The target is small ribosomal subunit protein bS20 from Chloroflexota.

Target sequence: MGELSLTAAKSLRVSIRRHQIKGPLKTRANSSIKKARISILEGNLDNSNISVQNAIIALDKAAKKGAIHKKNAARRKSRITRQLNKLQKQLSQ

Starting nanobody, numbered sequentially along the chain: QVQLVESGGALVQPGGSLRLSCAASGFTISDGILRWYRQAPGKEREWVAGMYGGVGLISYEDSVKGRFTISRDDARNTVYLQMNSLKPEDTAVYYCNVDTRGSYWGQGTQVTVSS

Co-folded model of the target and the binder:
């Protein structure tokens, strides 16, 4: 059983702190996407505009902090935005 | 040809039940957003129920919660709306909507609940 060196102890503290930051960001992004999906299901354009905007913000923040991959964030943003645009088109008929 | 066809609308007494069907042809509903709307005479179309394909999210308009159930049969490529405890205010033309690659609508089926 070895003792942690000073460098190893610092590296562990940084890793723990980064995980504590990334975990909530990932959870907020996932929750925001779920809320946006529910609003789109309900066909409420005003709520959908707000919730999709919040989901995009949460995805961008999570990607910026490395909590999710940039490609993952881009794919999710593209998909939810496309669904919002379809809702807008269908309600303007 | 791409088509959604609603069926099952009928005249029923208050407290009755109906099951609406929405059969899709020319495309697959599997990962689509599945919705039911209704439009009463002189009113704007309103959302009734929705289902996200493949992720298990379902939601209902408040006045139909506990009375209506949206479901689907992927093998038959069909969306359903089970309507129980029907009330006169449920009288409307019911429309099926499926958003997949495109947004598709049926022509509607009339439900009349007469006291």
């Amino acid at each position: 059983m070895g003792e942690l060196s000073l460098t190893a102890a610092k590296s562990l503290r940084v890793s723990i702190r980064r995980h504590q930051i990334k975990g909530p960001l990932k959870t907020r992004a996932n929750s925001s996407i779920k809320k946006a999906r529910i609003s789109i299901l309900e066909g409420n354009l005003d709520n959908s505009n707000i919730s999709v905007q919040n989901a995009i913000i949460a995805l961008d923040k999570a990607a910026k902090k490395g909590a999710i991959h940039k490609k993952n964030a881009a794919r999710r943003k593209s998909r939810i935005t496309r669904q919002l645009n379809k809702l807008q088109k269908q309600l303007s008929q | 040809q791409v088509q959604l066809v609603e069926s099952g609308g009928a005249l029923v007494q208050p407290g009755g039940s109906l099951r609406l069907s929405c059969a899709a042809s020319g495309f697959t509903i599997s990962d689509g957003i599945l919705r039911w709307y209704r439009q009463a005479p002189g009113k704007e179309r309103e959302w009734v129920a929705g289902m996200y394909g493949g992720v298990g999210l379902i939601s209902y308009e408040d006045s139909v919660k506990g009375r209506f159930t949206i479901s689907r049969d992927d093998a038959r490529n069909t969306v359903y709306l089970q309507m129980n405890s029907l009330k006169p205010e449920d009288t409307a033309v019911y429309y099926c909507n499926v958003d997949t690659r495109g947004s598709y609508w049926g022509q509607g089926t009339q439900v009349t609940v007469s006291s």

Every structure and outcome here is a computed prediction, not a laboratory measurement.

In the first step, V55Y and S103V together are predicted to favor binding over the starting design. In the binder's CDR3, Ser103 hydrogen-bonds to target Gln90, whereas Val103 rests against target Lys86 and Gln90, plausibly using their aliphatic stems. Binder Asp99 gains packing and a salt bridge with that lysine, while binder Arg35 loses its hydrogen bond to the glutamine. Tyr55 in CDR2 makes no steady contact, though the valine grazed target Arg37. Neither mutation can take sole credit, and both enter the reference, the best design so far.

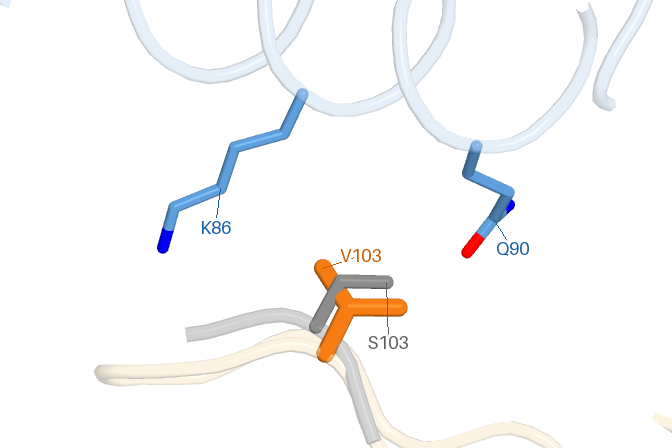
S103V beside target Lys86 and Gln90, with the old side chain in gray, the new one in orange and target residues in blue. These views use one predicted model apiece and draw its polar contacts as dashes; the discussion ignores those that don't recur across predictions.

If I33T is introduced, binding is expected to weaken. Ile33 in CDR1 lies against target Leu41 and Gln83, and the threonine variant has no reliable placement. A hydroxyl may be a poor neighbor for the hydrophobic leucine. The reference stays.

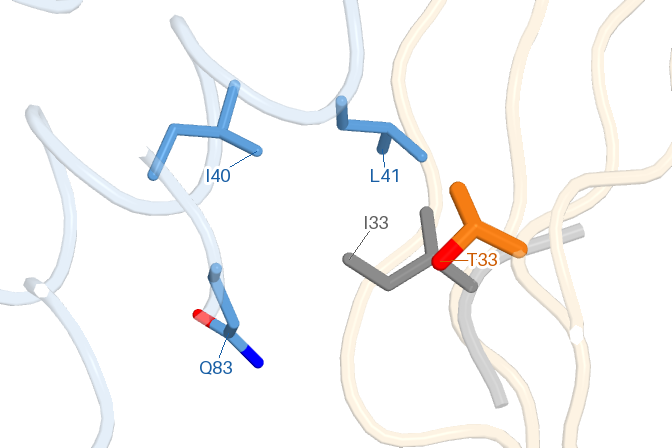
I33T beside target Ile40, Leu41 and Gln83.

The variant with L34M and D99Y is predicted to perform far worse than the reference. Binder Leu34 only brushes target Leu41, but Asp99 in CDR3 pairs with target Lys86 through a charge that tyrosine lacks. That loss could be why no convincing complex forms, although the methionine may contribute. Both mutations are dropped.

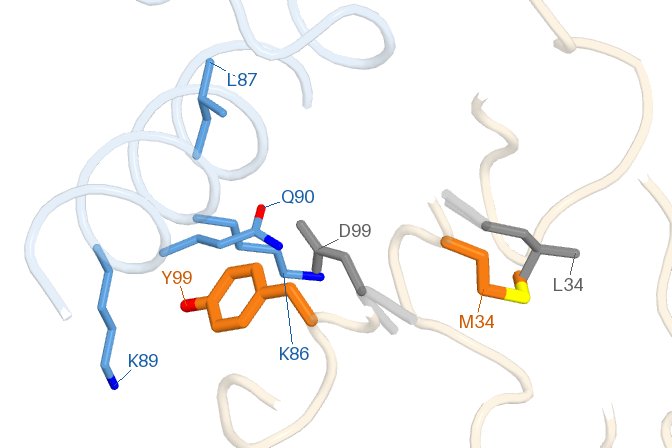
D99Y and L34M with target Lys86, Leu87, Lys89 and Gln90.

G50K with N97K yields a binder modelled to grip the target far less firmly. Gly50 in CDR2 sits just within reach of target Leu41, and Asn97 in CDR3 hydrogen-bonds to target Gln90. Long, charged lysines may not fit at these sites, but the variant's pose is too uncertain to tell. Neither is kept.

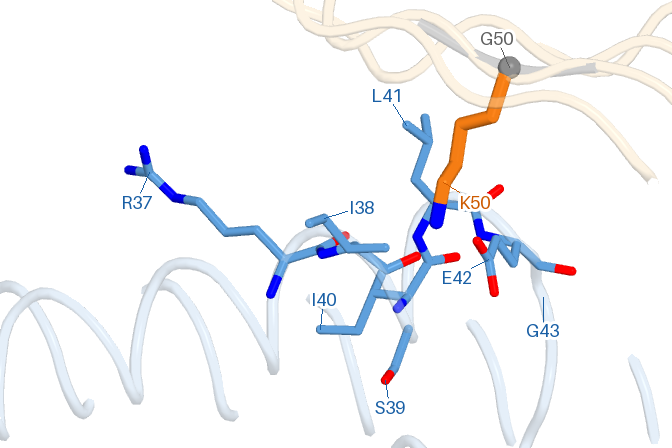
G50K laid onto the reference pose, beside target residues Arg37 through Gly43.

The variant carrying M51D, S59H and D99Y is a much worse binder in the prediction and is set aside. It replaces the CDR2 serine that hydrogen-bonds to target Glu42, again removes the charge facing target Lys86, and puts an acid at binder position 51, which scarcely meets the target. With no dependable pose, these effects cannot be separated.

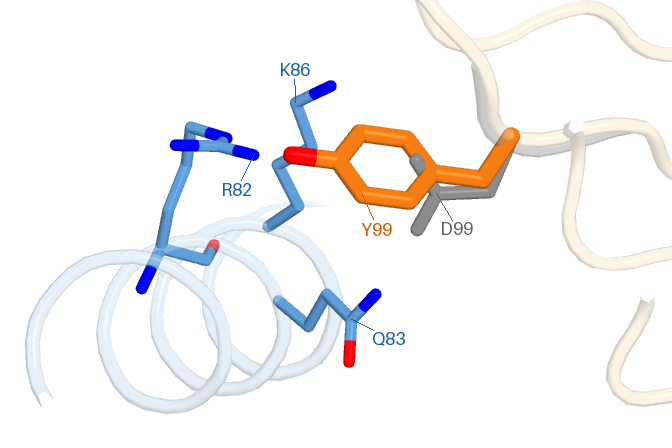
D99Y laid onto the reference pose, near target Arg82, Gln83 and Lys86.

Applied to the reference, L34V, R35N and I58M strongly disfavor predicted binding. Binder Leu34 and Ile58 only skim target Leu41, whereas Arg35 in CDR1 hydrogen-bonds to the backbone of target Ile40 and Leu41. Asparagine is probably too short to do the same, which may explain the lack of a clear pose. All three are discarded.

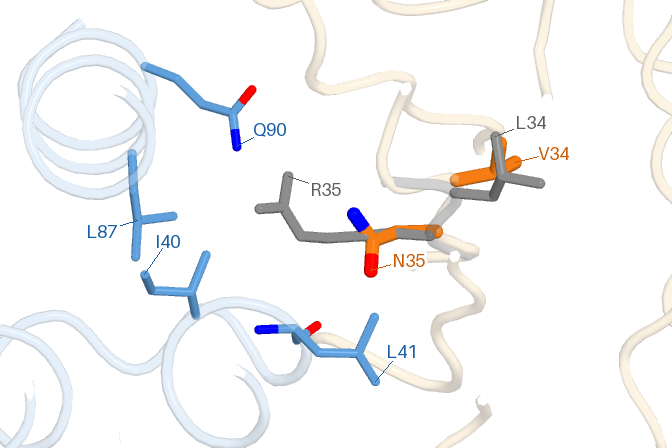
R35N and L34V laid onto the reference pose, with target Ile40, Leu41, Leu87 and Gln90.

If G50L, Y52V and S59L are introduced into CDR2, binding is expected to weaken sharply. Binder Tyr52 covers target Arg37 and Leu41 and hydrogen-bonds to the arginine's backbone, while binder Ser59 bonds to target Glu42. Both hydroxyls disappear, and a leucine at position 50 may crowd the interface. The variant cannot be placed reliably, and the reference stands.

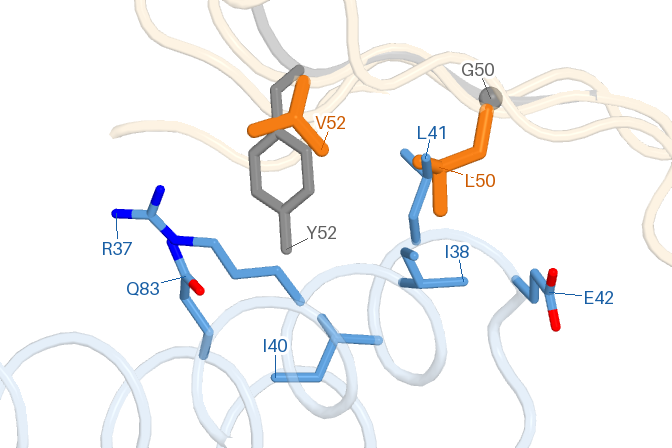
Y52V and G50L laid onto the reference pose, near target Arg37, Leu41, Glu42 and Gln83.

The V103I variant performs on par with the reference in the prediction. The larger CDR3 side chain still meets target Gln90 but leaves target Lys86. Binder Arg35 regains its hydrogen bond to that glutamine, while binder Tyr52 loses its packing with target Leu41. These exchanges may roughly cancel, and valine is retained.

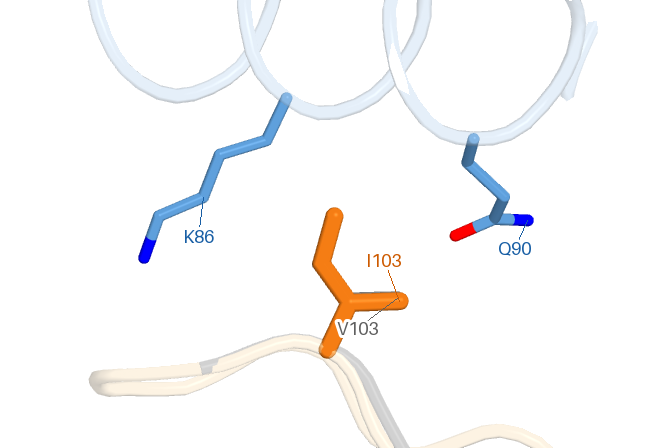
V103I beside target Lys86 and Gln90.

R101Q yields a binder predicted to hold the target more firmly, and it becomes the reference. The contacts do not explain why. The backbone of Arg101 in CDR3 hydrogen-bonds to target Lys86, which Gln101 hardly reaches, and binder Trp47, Leu57 and Asp99 each lose some packing. Less positive charge beside a basic target is one possible benefit.

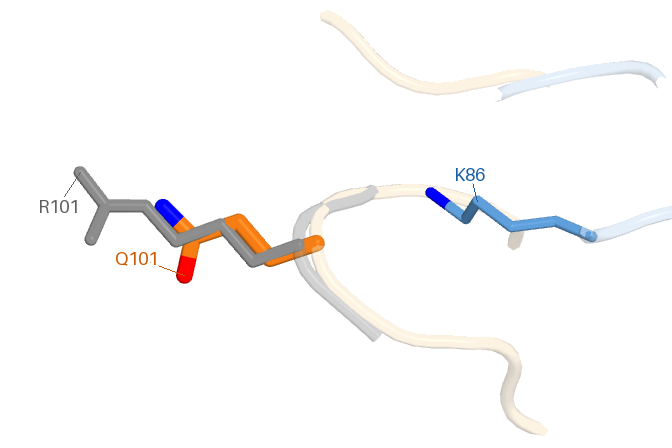
R101Q beside target Lys86.

The variant with G32K, L34G and G56R is computed to be a far worse binder and is not kept. None of the new residues touches the target steadily, and of the old ones only Leu34 grazed it. Elsewhere, binder Tyr55 loses a hydrogen bond to target Arg37. Target Lys86 loses its bond to the backbone of binder Thr100, and its salt bridge with binder Asp99 gives way to simple packing. This suggests an indirect effect on loop shape.

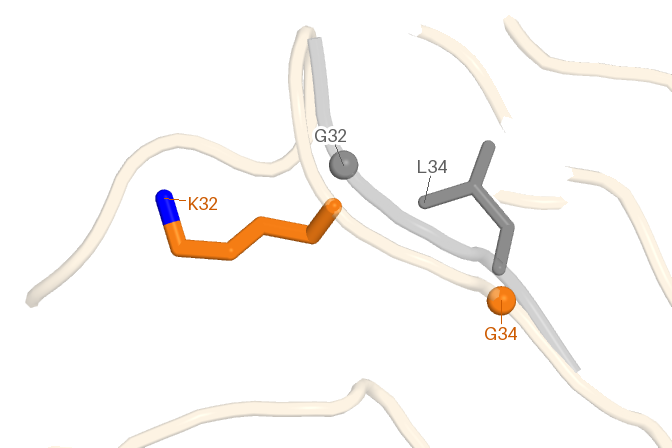
L34G and G32K, with no target residue close enough to draw.

Applied alone, L57N strongly disfavors binding in the model. Leu57 in CDR2 leans on target Arg37, and the asparagine variant finds no trustworthy pose. With the present neighbors, a polar amide may be a poor substitute for that packing. The reference is unchanged.

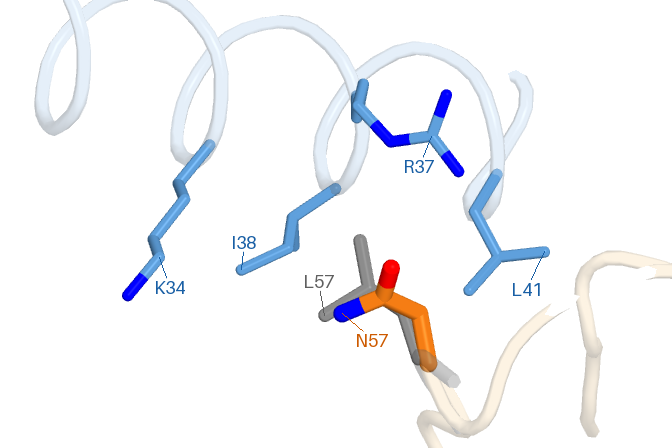
L57N with target Lys34, Arg37, Ile38 and Leu41.

If Y52T, D99H and T100R are introduced, predicted binding falls steeply. The binder gives up the ring lying on target Arg37 and Leu41 and the acid paired with target Lys86. It also gains a positive charge at position 100, whose backbone bonded to that lysine. Any of these could account for the unresolved pose, and the variant is dropped.

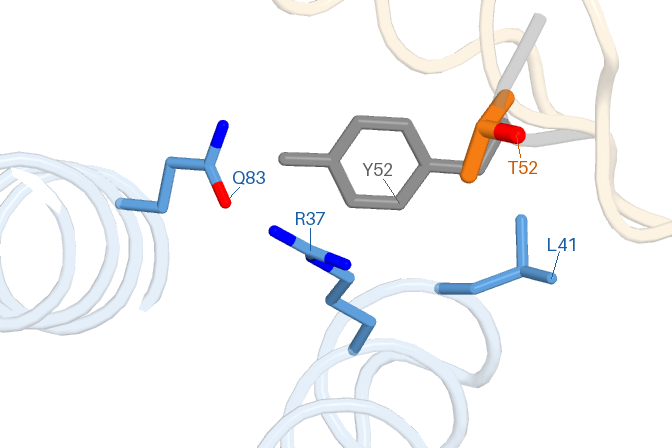
Y52T laid onto the reference pose, beside target Arg37, Leu41 and Gln83.

The variant combining Y52T, L57N and Q101S is expected to perform far worse than the reference. Both CDR2 mutations replace side chains resting on target Arg37, while binder Gln101 has only a glancing contact with target Lys86. The lost packing may go uncompensated, as no credible pose emerges. The reference holds.

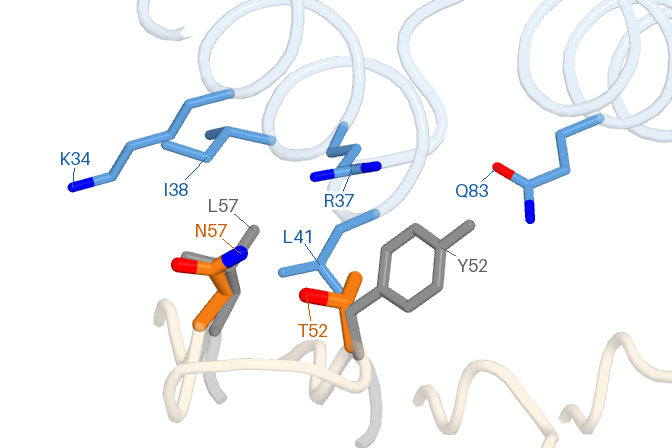
Y52T and L57N laid onto the reference pose, near target Lys34, Arg37, Ile38 and Leu41.

Combining I33A, Y52T and L57N yields a binder predicted to grip far more firmly, and it becomes the reference. The pose shifts. Binder Ala33 stays on target Leu41, Thr52 now meets target Leu41 and Glu42, and Asn57 lies against target Ile38. Binder Arg35 gains packing with target Gly43, and framework Tyr37 bonds to that glycine's backbone and touches target Leu91. In exchange, binder Trp47 loses its bond to the target Leu41 backbone, binder Tyr55 leaves target Arg37, and the salt bridge to target Lys86 disappears.

The same CDR2 pair fares badly in the previous step, which has Ile33 and Ser101 in the binder. The small alanine may allow the new seating, but I33A is not tested alone.

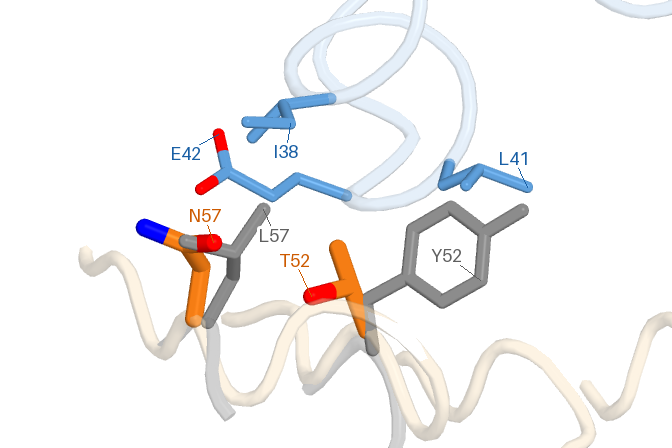
Y52T and L57N with target Ile38, Leu41 and Glu42, the old binder laid onto the new pose.

The variant with T52N and Y55I is predicted to be a much worse binder and is discarded. In the reference, binder Tyr55 spreads across target Lys34, Ile38 and Leu41, whereas isoleucine makes no lasting contact. Binder Asn52 keeps target Leu41 but loses target Glu42. Removing the broad aromatic ring is a likely cause, though either mutation could contribute.

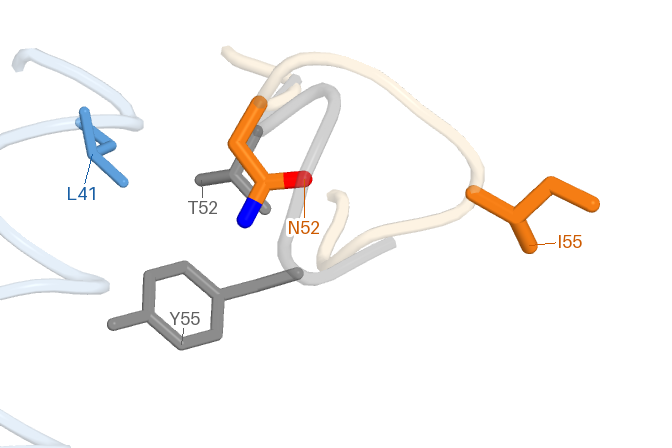
Y55I and T52N with target Leu41, the old binder laid onto the new pose.

Applied to the reference, I58F strongly disfavors computed binding and is not kept. Ile58 in CDR2 only brushes target Glu42, and phenylalanine has no steady contact, so the contacts do not explain so large a loss. The ring may disturb the binder's own packing around CDR2.

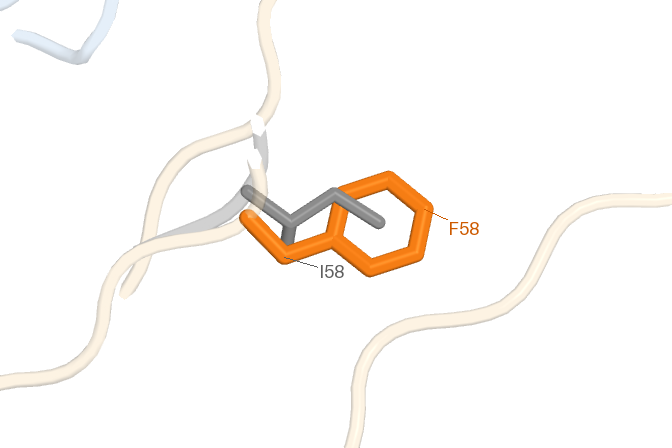
I58F, with no target residue close enough to draw.

The best design overall carries I33A, Y52T, V55Y, L57N, R101Q and S103V. It is predicted to bind far better than the start, and its interface is modelled with confidence.

Final sequence: QVQLVESGGALVQPGGSLRLSCAASGFTISDGALRWYRQAPGKEREWVAGMTGGYGNISYEDSVKGRFTISRDDARNTVYLQMNSLKPEDTAVYYCNVDTQGVYWGQGTQVTVSS

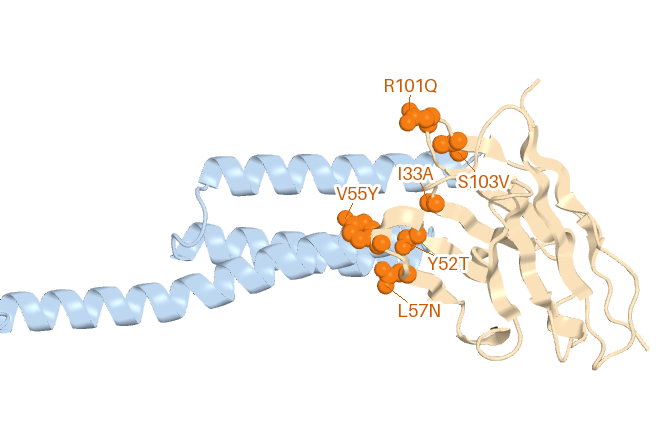
The whole final complex, with the target in pale blue, the binder in pale orange and side chains that differ from the start as orange spheres.

The predictions favor a binder that covers the hydrophobic Ile38 and Leu41 on one target helix. The best arrangement uses a small Ala33, a compact Thr52, an aromatic Tyr55 and Asn57, with binder Ser59 against target Glu42. Binder positions 33, 52 and 57 are best treated as a set, since Thr52 and Asn57 succeed only in the variant that also has Ala33.

The predictions also favor long or aromatic hydrogen-bond donors facing the target's backbone. Binder Arg35 reaches target Ile40 and Leu41, and framework Trp47, Tyr37 and Arg45 reach target Glu42, Gly43 and Leu91, respectively. On the other helix, target Gln90 takes hydrogen bonds from binder Arg35 and Asp99 and packing from valine or isoleucine at position 103, while binder Tyr37 and Trp105 cover target Leu91. Neutral glutamine is preferred to arginine at binder position 101.

The clearest mutations to avoid are I58F, I33T and L57N on its own. On the less direct evidence of combined mutations, the predictions also discourage enlarging binder Gly50, shortening Arg35, removing the Tyr55 ring, or replacing Leu34, Ser59 or Asp99.